Researcher: The target is a PBP domain-containing protein from Acidobacteriota, possibly a single domain of it: MAFRRWLLILVWVAVMSWAAQAKQLAVIADTANPTTNLTTAELVKIVNARTQTWSDGRAIKLIVRDPSCADMQLVVHRLLAMTPEQAHAFIQGHRGAIVVANSDDAVVKVVSTTRGAIGIVDLYSLTKDVKVLKIDGKLPVEQGYVLRGNSQ

The starting design is a 66-residue minibinder: SFEEVLAVFMRALRSLARRGGTDEELQRVFQDAILASQSGKDPEERRRNRELVERAFREFLREQAQ

Where do they meet?

Modeller: Binder helices 2 and 3 cover a site made largely of target loops. On helix 2, F30 lies among target L123, V132, L139, P140 and V141, Q31 hydrogen-bonds to the target backbone, and D23 forms a salt bridge with target K134. Binder I34, Q38, R50 and E54 gather around target Y124. Every structure and outcome here is a computed view of the interface, not a laboratory measurement.

Researcher: The first trial is D32->E, on binder helix 2, where the aspartate has no lasting target contact. What happens?

Modeller: Predicted binding is about the same. The glutamate reaches farther with the same charge but also finds no steady partner. The starting design remains the running best.

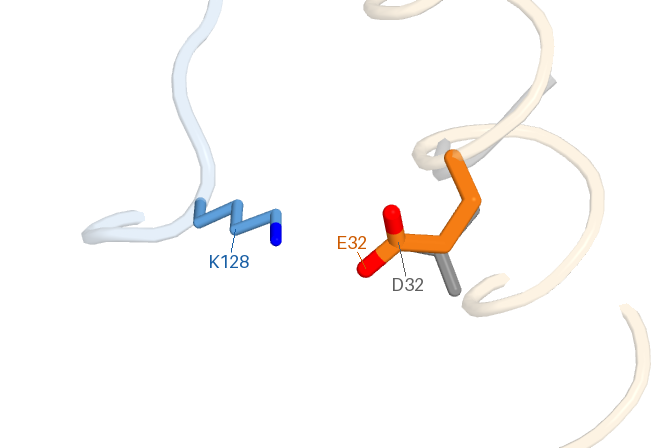
D32->E near target K128, with the old side chain gray, the new one orange and target residues blue. In every panel, a dashed line is a polar contact in that particular model; the text follows the consensus of the predictions, so the two can differ.

Researcher: Binder L35, on helix 2, rests against target L126, T127 and K128. What does L35->I do?

Modeller: It is predicted to bind better and becomes the running best. Isoleucine touches the same residues, while binder Q31 gains a hydrogen bond to the backbone of target T127 and binder Q38 loses one to that of target Y124. A side chain that branches closer to the helix may fit this loop more snugly.

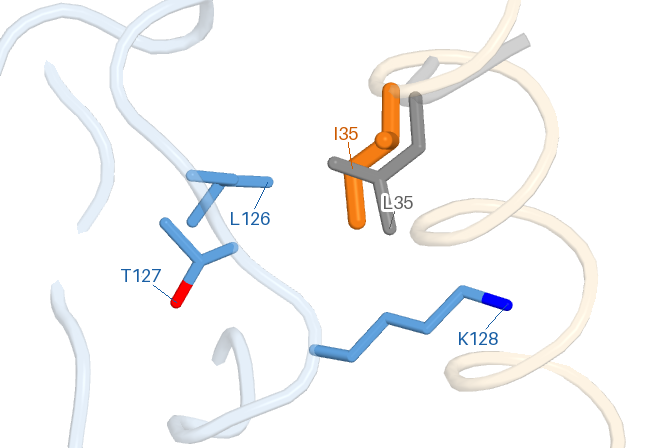
L35->I beside target L126, T127 and K128.

Researcher: On helix 2, binder Q27 hydrogen-bonds to the backbone of target T36 and V132 and touches K134. How does Q27->D fare?

Modeller: Expected affinity hardly moves, so glutamine stays. Aspartate trades those hydrogen bonds for a salt bridge with target K134, and binder Q31 loses its packing against target V132. The gain and losses may roughly cancel.

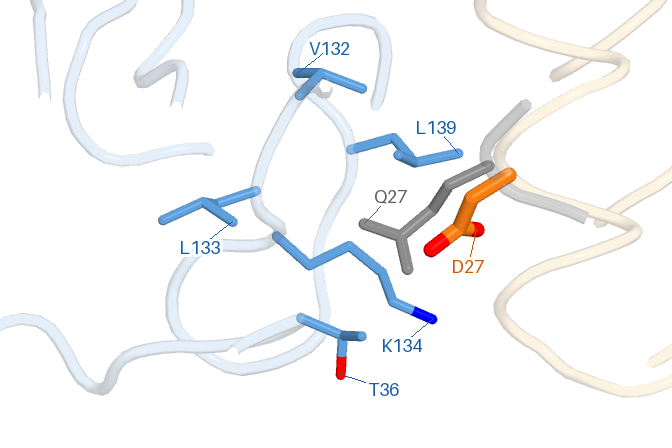
Q27->D with target T36, V132, L133, K134 and L139.

Researcher: E44->R reverses a charge on binder helix 3, at a position with no steady target contact. Does it matter?

Modeller: The variant is predicted to bind about as well and is not kept. Arginine has no regular partner either, which probably explains the indifference, although binder Q31 again slips off target V132.

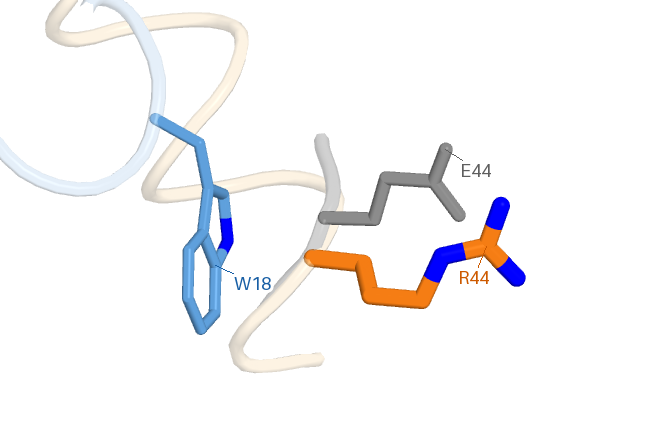
E44->R with target W18.

Researcher: Binder R47, on helix 3, only grazes target Q21. What about R47->W?

Modeller: That replacement is computed to be neutral and is left behind. Tryptophan lies against target W18 and binder E24 meets target T36, while binder Q31 loses its packing with target V132. Added contacts do not necessarily improve a prediction.

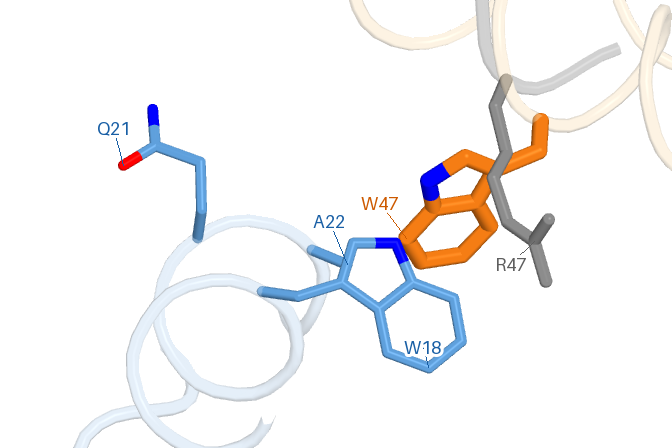
R47->W near target W18, Q21 and A22.

Researcher: Binder R50, a turn farther along, leans on target Y124. What follows from R50->Y?

Modeller: Predicted binding is weaker, so arginine stays. Tyrosine touches target Q21 and Y124, binder Q27 reaches target L139, and binder Q38 gains hydrogen bonds to the backbone of target Y124 and L126. These gains do not explain the decline. Arginine's charge or flexible reach may matter.

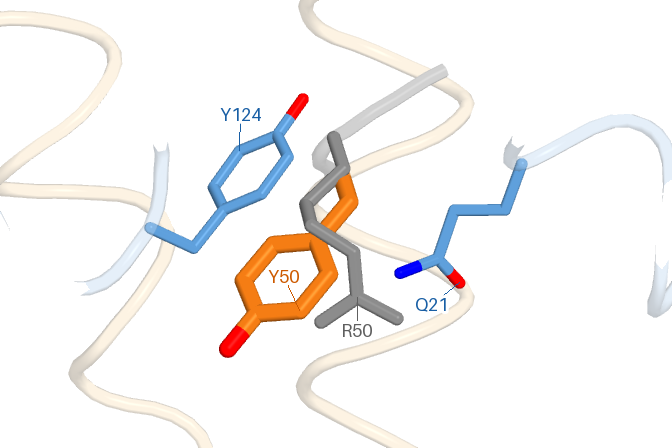
R50->Y beside target Q21 and Y124.

Researcher: Near the end of helix 3, binder L61 contacts target E142. How does L61->H compare?

Modeller: It comes out level in predicted binding, and leucine is retained. Histidine still meets target E142. Binder F57 settles against target V141 as binder R58 loses its hydrogen bond to that residue's backbone, perhaps an even trade.

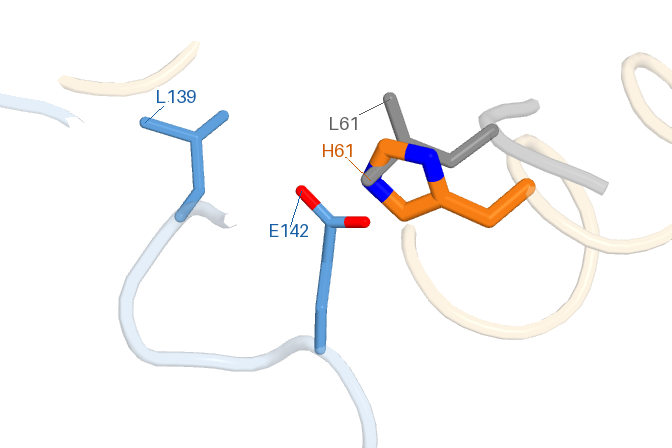
L61->H with target L139 and E142.

Researcher: What does R50->M do to the binder, replacing the arginine that lies against target Y124?

Modeller: It is predicted to bind far worse and is dropped. Methionine still touches target Y124, so the contacts offer no explanation. Both methionine and tyrosine remove the positive charge, which suggests that covering the target's ring is only part of arginine's role.

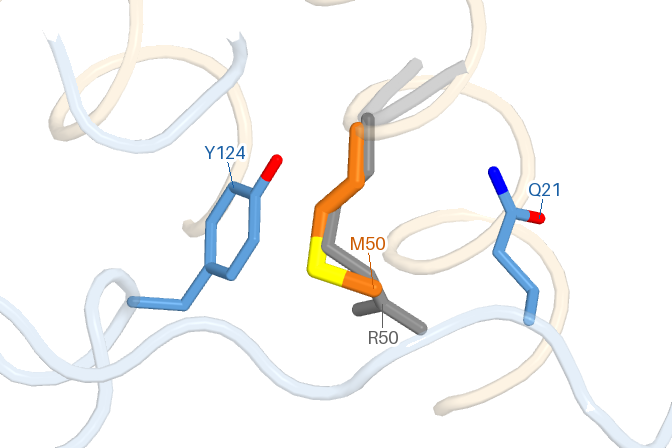
R50->M beside target Q21 and Y124.

Researcher: And R47->M, where the binder's arginine just brushes target Q21?

Modeller: No real change in affinity is expected, and the running best stands. Methionine makes no lasting target contact. With tryptophan also neutral, this position appears tolerant.

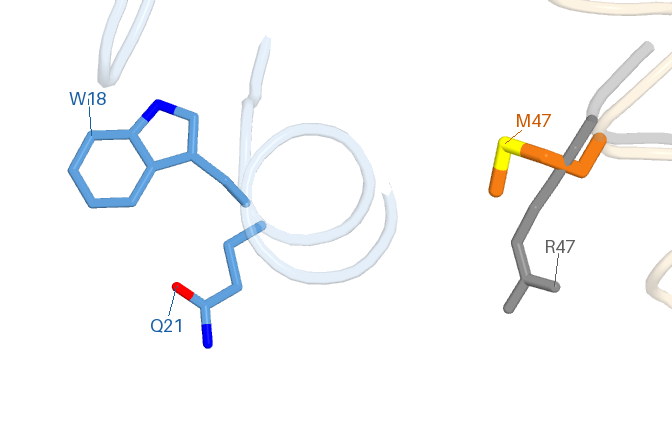
R47->M near target W18 and Q21.

Researcher: F30->Y adds a hydroxyl to the binder's helix 2 ring that sits among target L123, V132, L139, P140 and V141. What is the result?

Modeller: It is computed to be strongly unfavorable, so phenylalanine stays. Tyrosine loses target L123 but keeps the others. Binder I34 parts from target L126 and binder R58 loses its bond to target V141, though binder Q27 gains target L139. The hydrophobic pocket probably accommodates a polar hydroxyl poorly, shifting the ring and its neighbours.

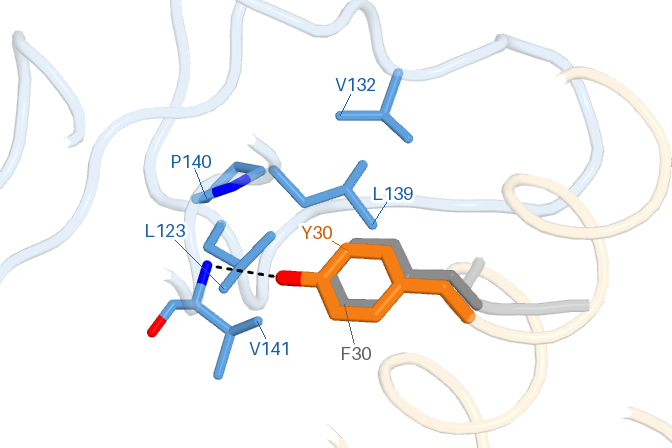
F30->Y amid target L123, V132, L139, P140 and V141.

Researcher: Binder E54, on helix 3, hydrogen-bonds to target Y124 and lies against both Y124 and V141. What about E54->W?

Modeller: Predicted binding is far weaker, and the replacement is discarded. The variant cannot be placed reliably on the target, so its contacts are unknown. Losing the hydrogen bond is a plausible cause, and the bulky ring may add to the cost.

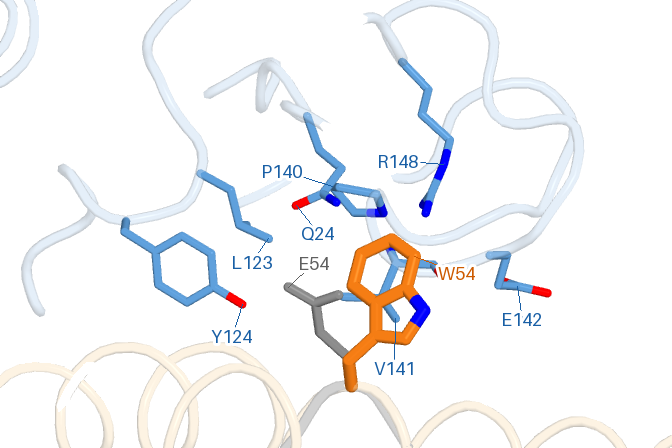
E54->W, laid onto the earlier design's pose, with target Q24, L123, Y124, P140, V141, E142 and R148.

Researcher: Binder Q38, on helix 2, also touches target Y124. How does Q38->E do?

Modeller: It is predicted to bind much like the running best and is not adopted. Glutamate keeps that contact, and binder E24 picks up target T36. Its similar shape seems sufficient, despite the added charge.

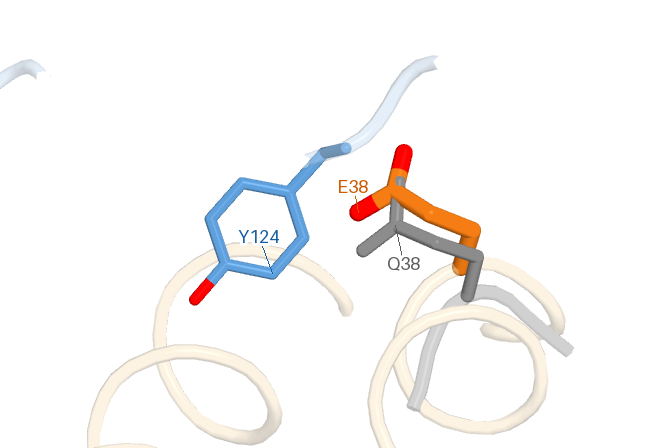
Q38->E beside target Y124.

Researcher: On helix 3, binder F57 makes only glancing contact with target V141. What comes of F57->L?

Modeller: This replacement is expected to enhance affinity, and it joins I35 in the running best. Leucine itself still only skims target V141, but binder Q27 and L61 now touch target L139, while binder I34 loses target L126. The effect may be indirect, with a smaller side chain letting the helices settle differently.

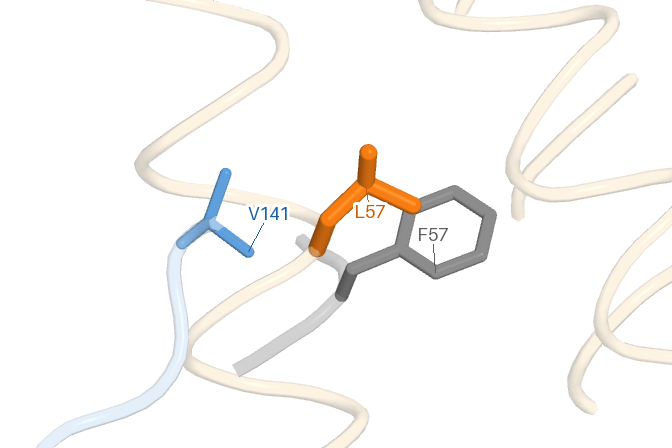
F57->L near target V141.

Researcher: V8->L is on binder helix 1, where valine has no persistent target contact. Any effect?

Modeller: Predicted binding is essentially unchanged, so valine remains. Leucine makes no steady contact either, and the position is probably too remote for a modest size change to count.

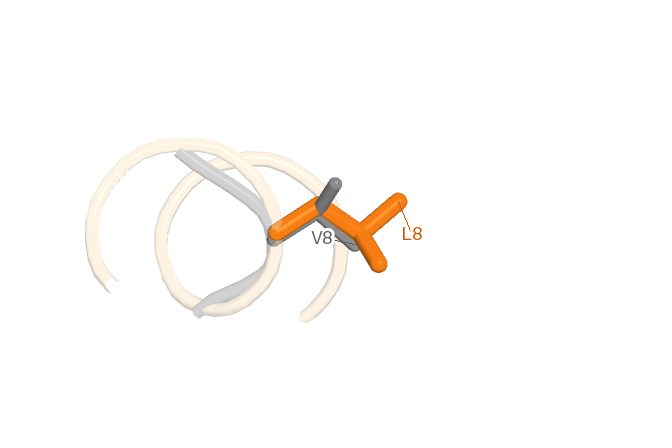
V8->L, with no target residue close enough to be drawn.

Researcher: What of E54->L, replacing the binder glutamate that bonds to target Y124 and touches V141?

Modeller: It is expected to reduce affinity greatly, and glutamate is kept. Leucine still touches target V141 but loses both the hydrogen bond and the packing with Y124. Together with the tryptophan result, this suggests that hydrophobic bulk cannot stand in for a polar partner to that tyrosine.

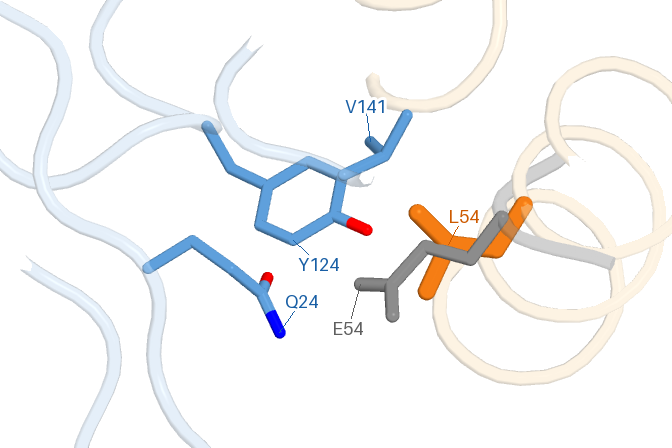
E54->L with target Q24, Y124 and V141.

Researcher: Binder I35 sits against target L126, T127 and K128. What does I35->L do now that binder L57 is present?

Modeller: The return to leucine is predicted to bind worse, so isoleucine stays. Leucine only brushes target L126 and K128 and no longer meets T127. Both comparisons at this position point to shape, since the side chains are equal in size and similarly hydrophobic.

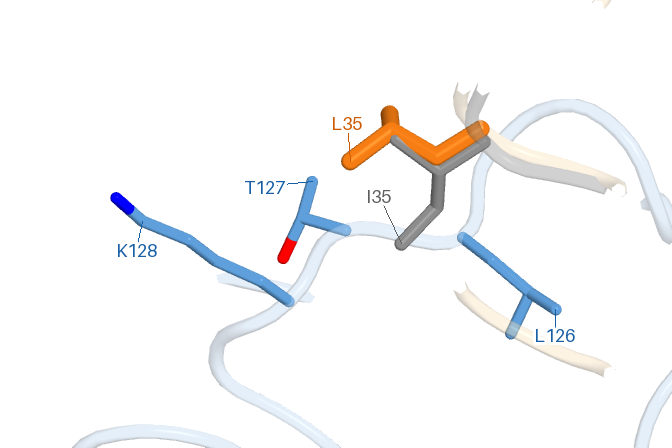
I35->L beside target L126, T127 and K128.

Researcher: Binder R58, on helix 3, hydrogen-bonds to the backbone of target V141 and sits near the like charge of target R148. How does R58->Y turn out?

Modeller: Computed binding holds about steady, leaving the running best as it is. Tyrosine lightly touches target V141 and Q143. Relief from charge repulsion may offset the lost hydrogen bond.

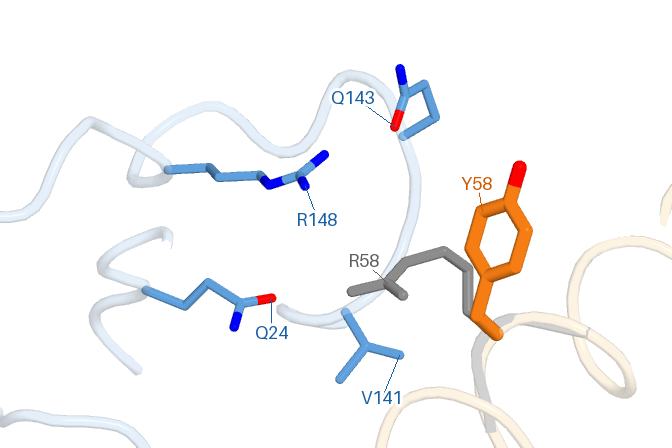
R58->Y with target Q24, V141, Q143 and R148.

Researcher: Binder Q27 now bonds to the backbone of target T36 and V132 and lies against K134 and L139. What happens with Q27->I?

Modeller: Predicted binding is stronger, and the replacement enters the running best. Isoleucine gives up the hydrogen bonds and the contact with target K134, nestling against target V132 and L139, while binder I34 regains target L126. It probably extends the hydrophobic patch around binder F30, whereas aspartate only swaps one kind of polar interaction for another.

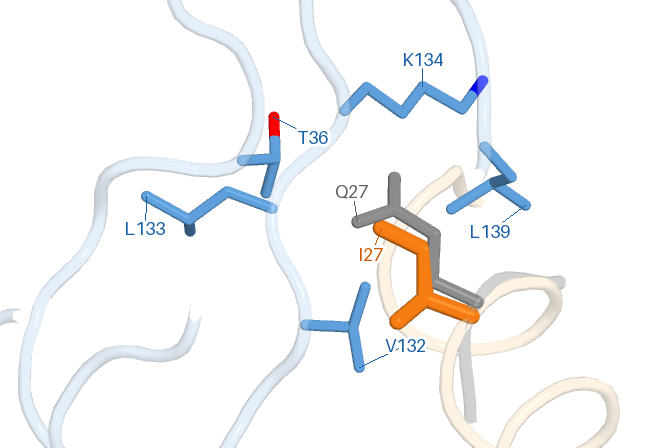
Q27->I with target T36, V132, L133, K134 and L139.

Researcher: Which design is best overall?

Modeller: The one carrying L35->I, F57->L and Q27->I. It is predicted to bind far better than the start, and its interface is modelled with confidence. Its sequence is: SFEEVLAVFMRALRSLARRGGTDEELIRVFQDAIIASQSGKDPEERRRNRELVERALREFLREQAQ

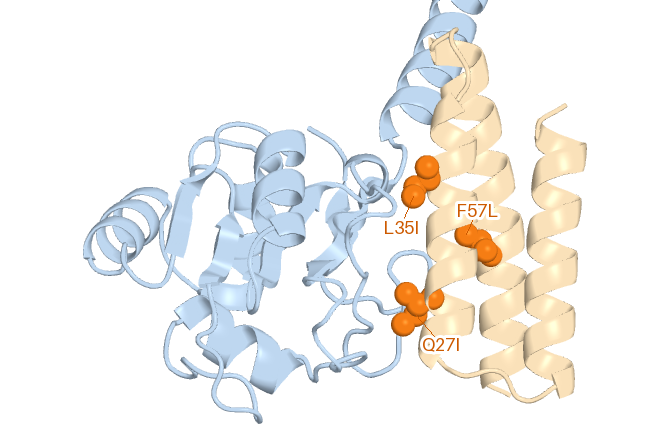
The whole final complex, with the target pale blue, the binder pale orange and the side chains that differ from the start as orange spheres.

Researcher: So what does this target want from a binder?

Modeller: The predictions favor a closely fitted hydrophobic face on helix 2. That means phenylalanine at binder position 30 against target L123 and L139 to V141, isoleucine at 27 against target V132 and L139, and isoleucine at 35 along target L126 to K128. On helix 3, they favor arginine at 50 and a hydrogen-bonding glutamate at 54, both beside target Y124, and leucine over phenylalanine at 57.

The final model also has salt bridges from binder D23 and E24 to target K134 and K131 respectively, hydrogen bonds from binder Q31 to the backbone of target V130 and V132, and binder I34 against target L123, Y124 and L126. No trial varies those binder residues, so their importance is untested. The replacements tried at binder positions 8, 32, 38, 44, 47, 58 and 61 make little predicted difference.

In the binder, the predictions argue against a hydroxyl on the ring at 30, leucine at 35, uncharged methionine or tyrosine at 50, and hydrophobic leucine or tryptophan at 54.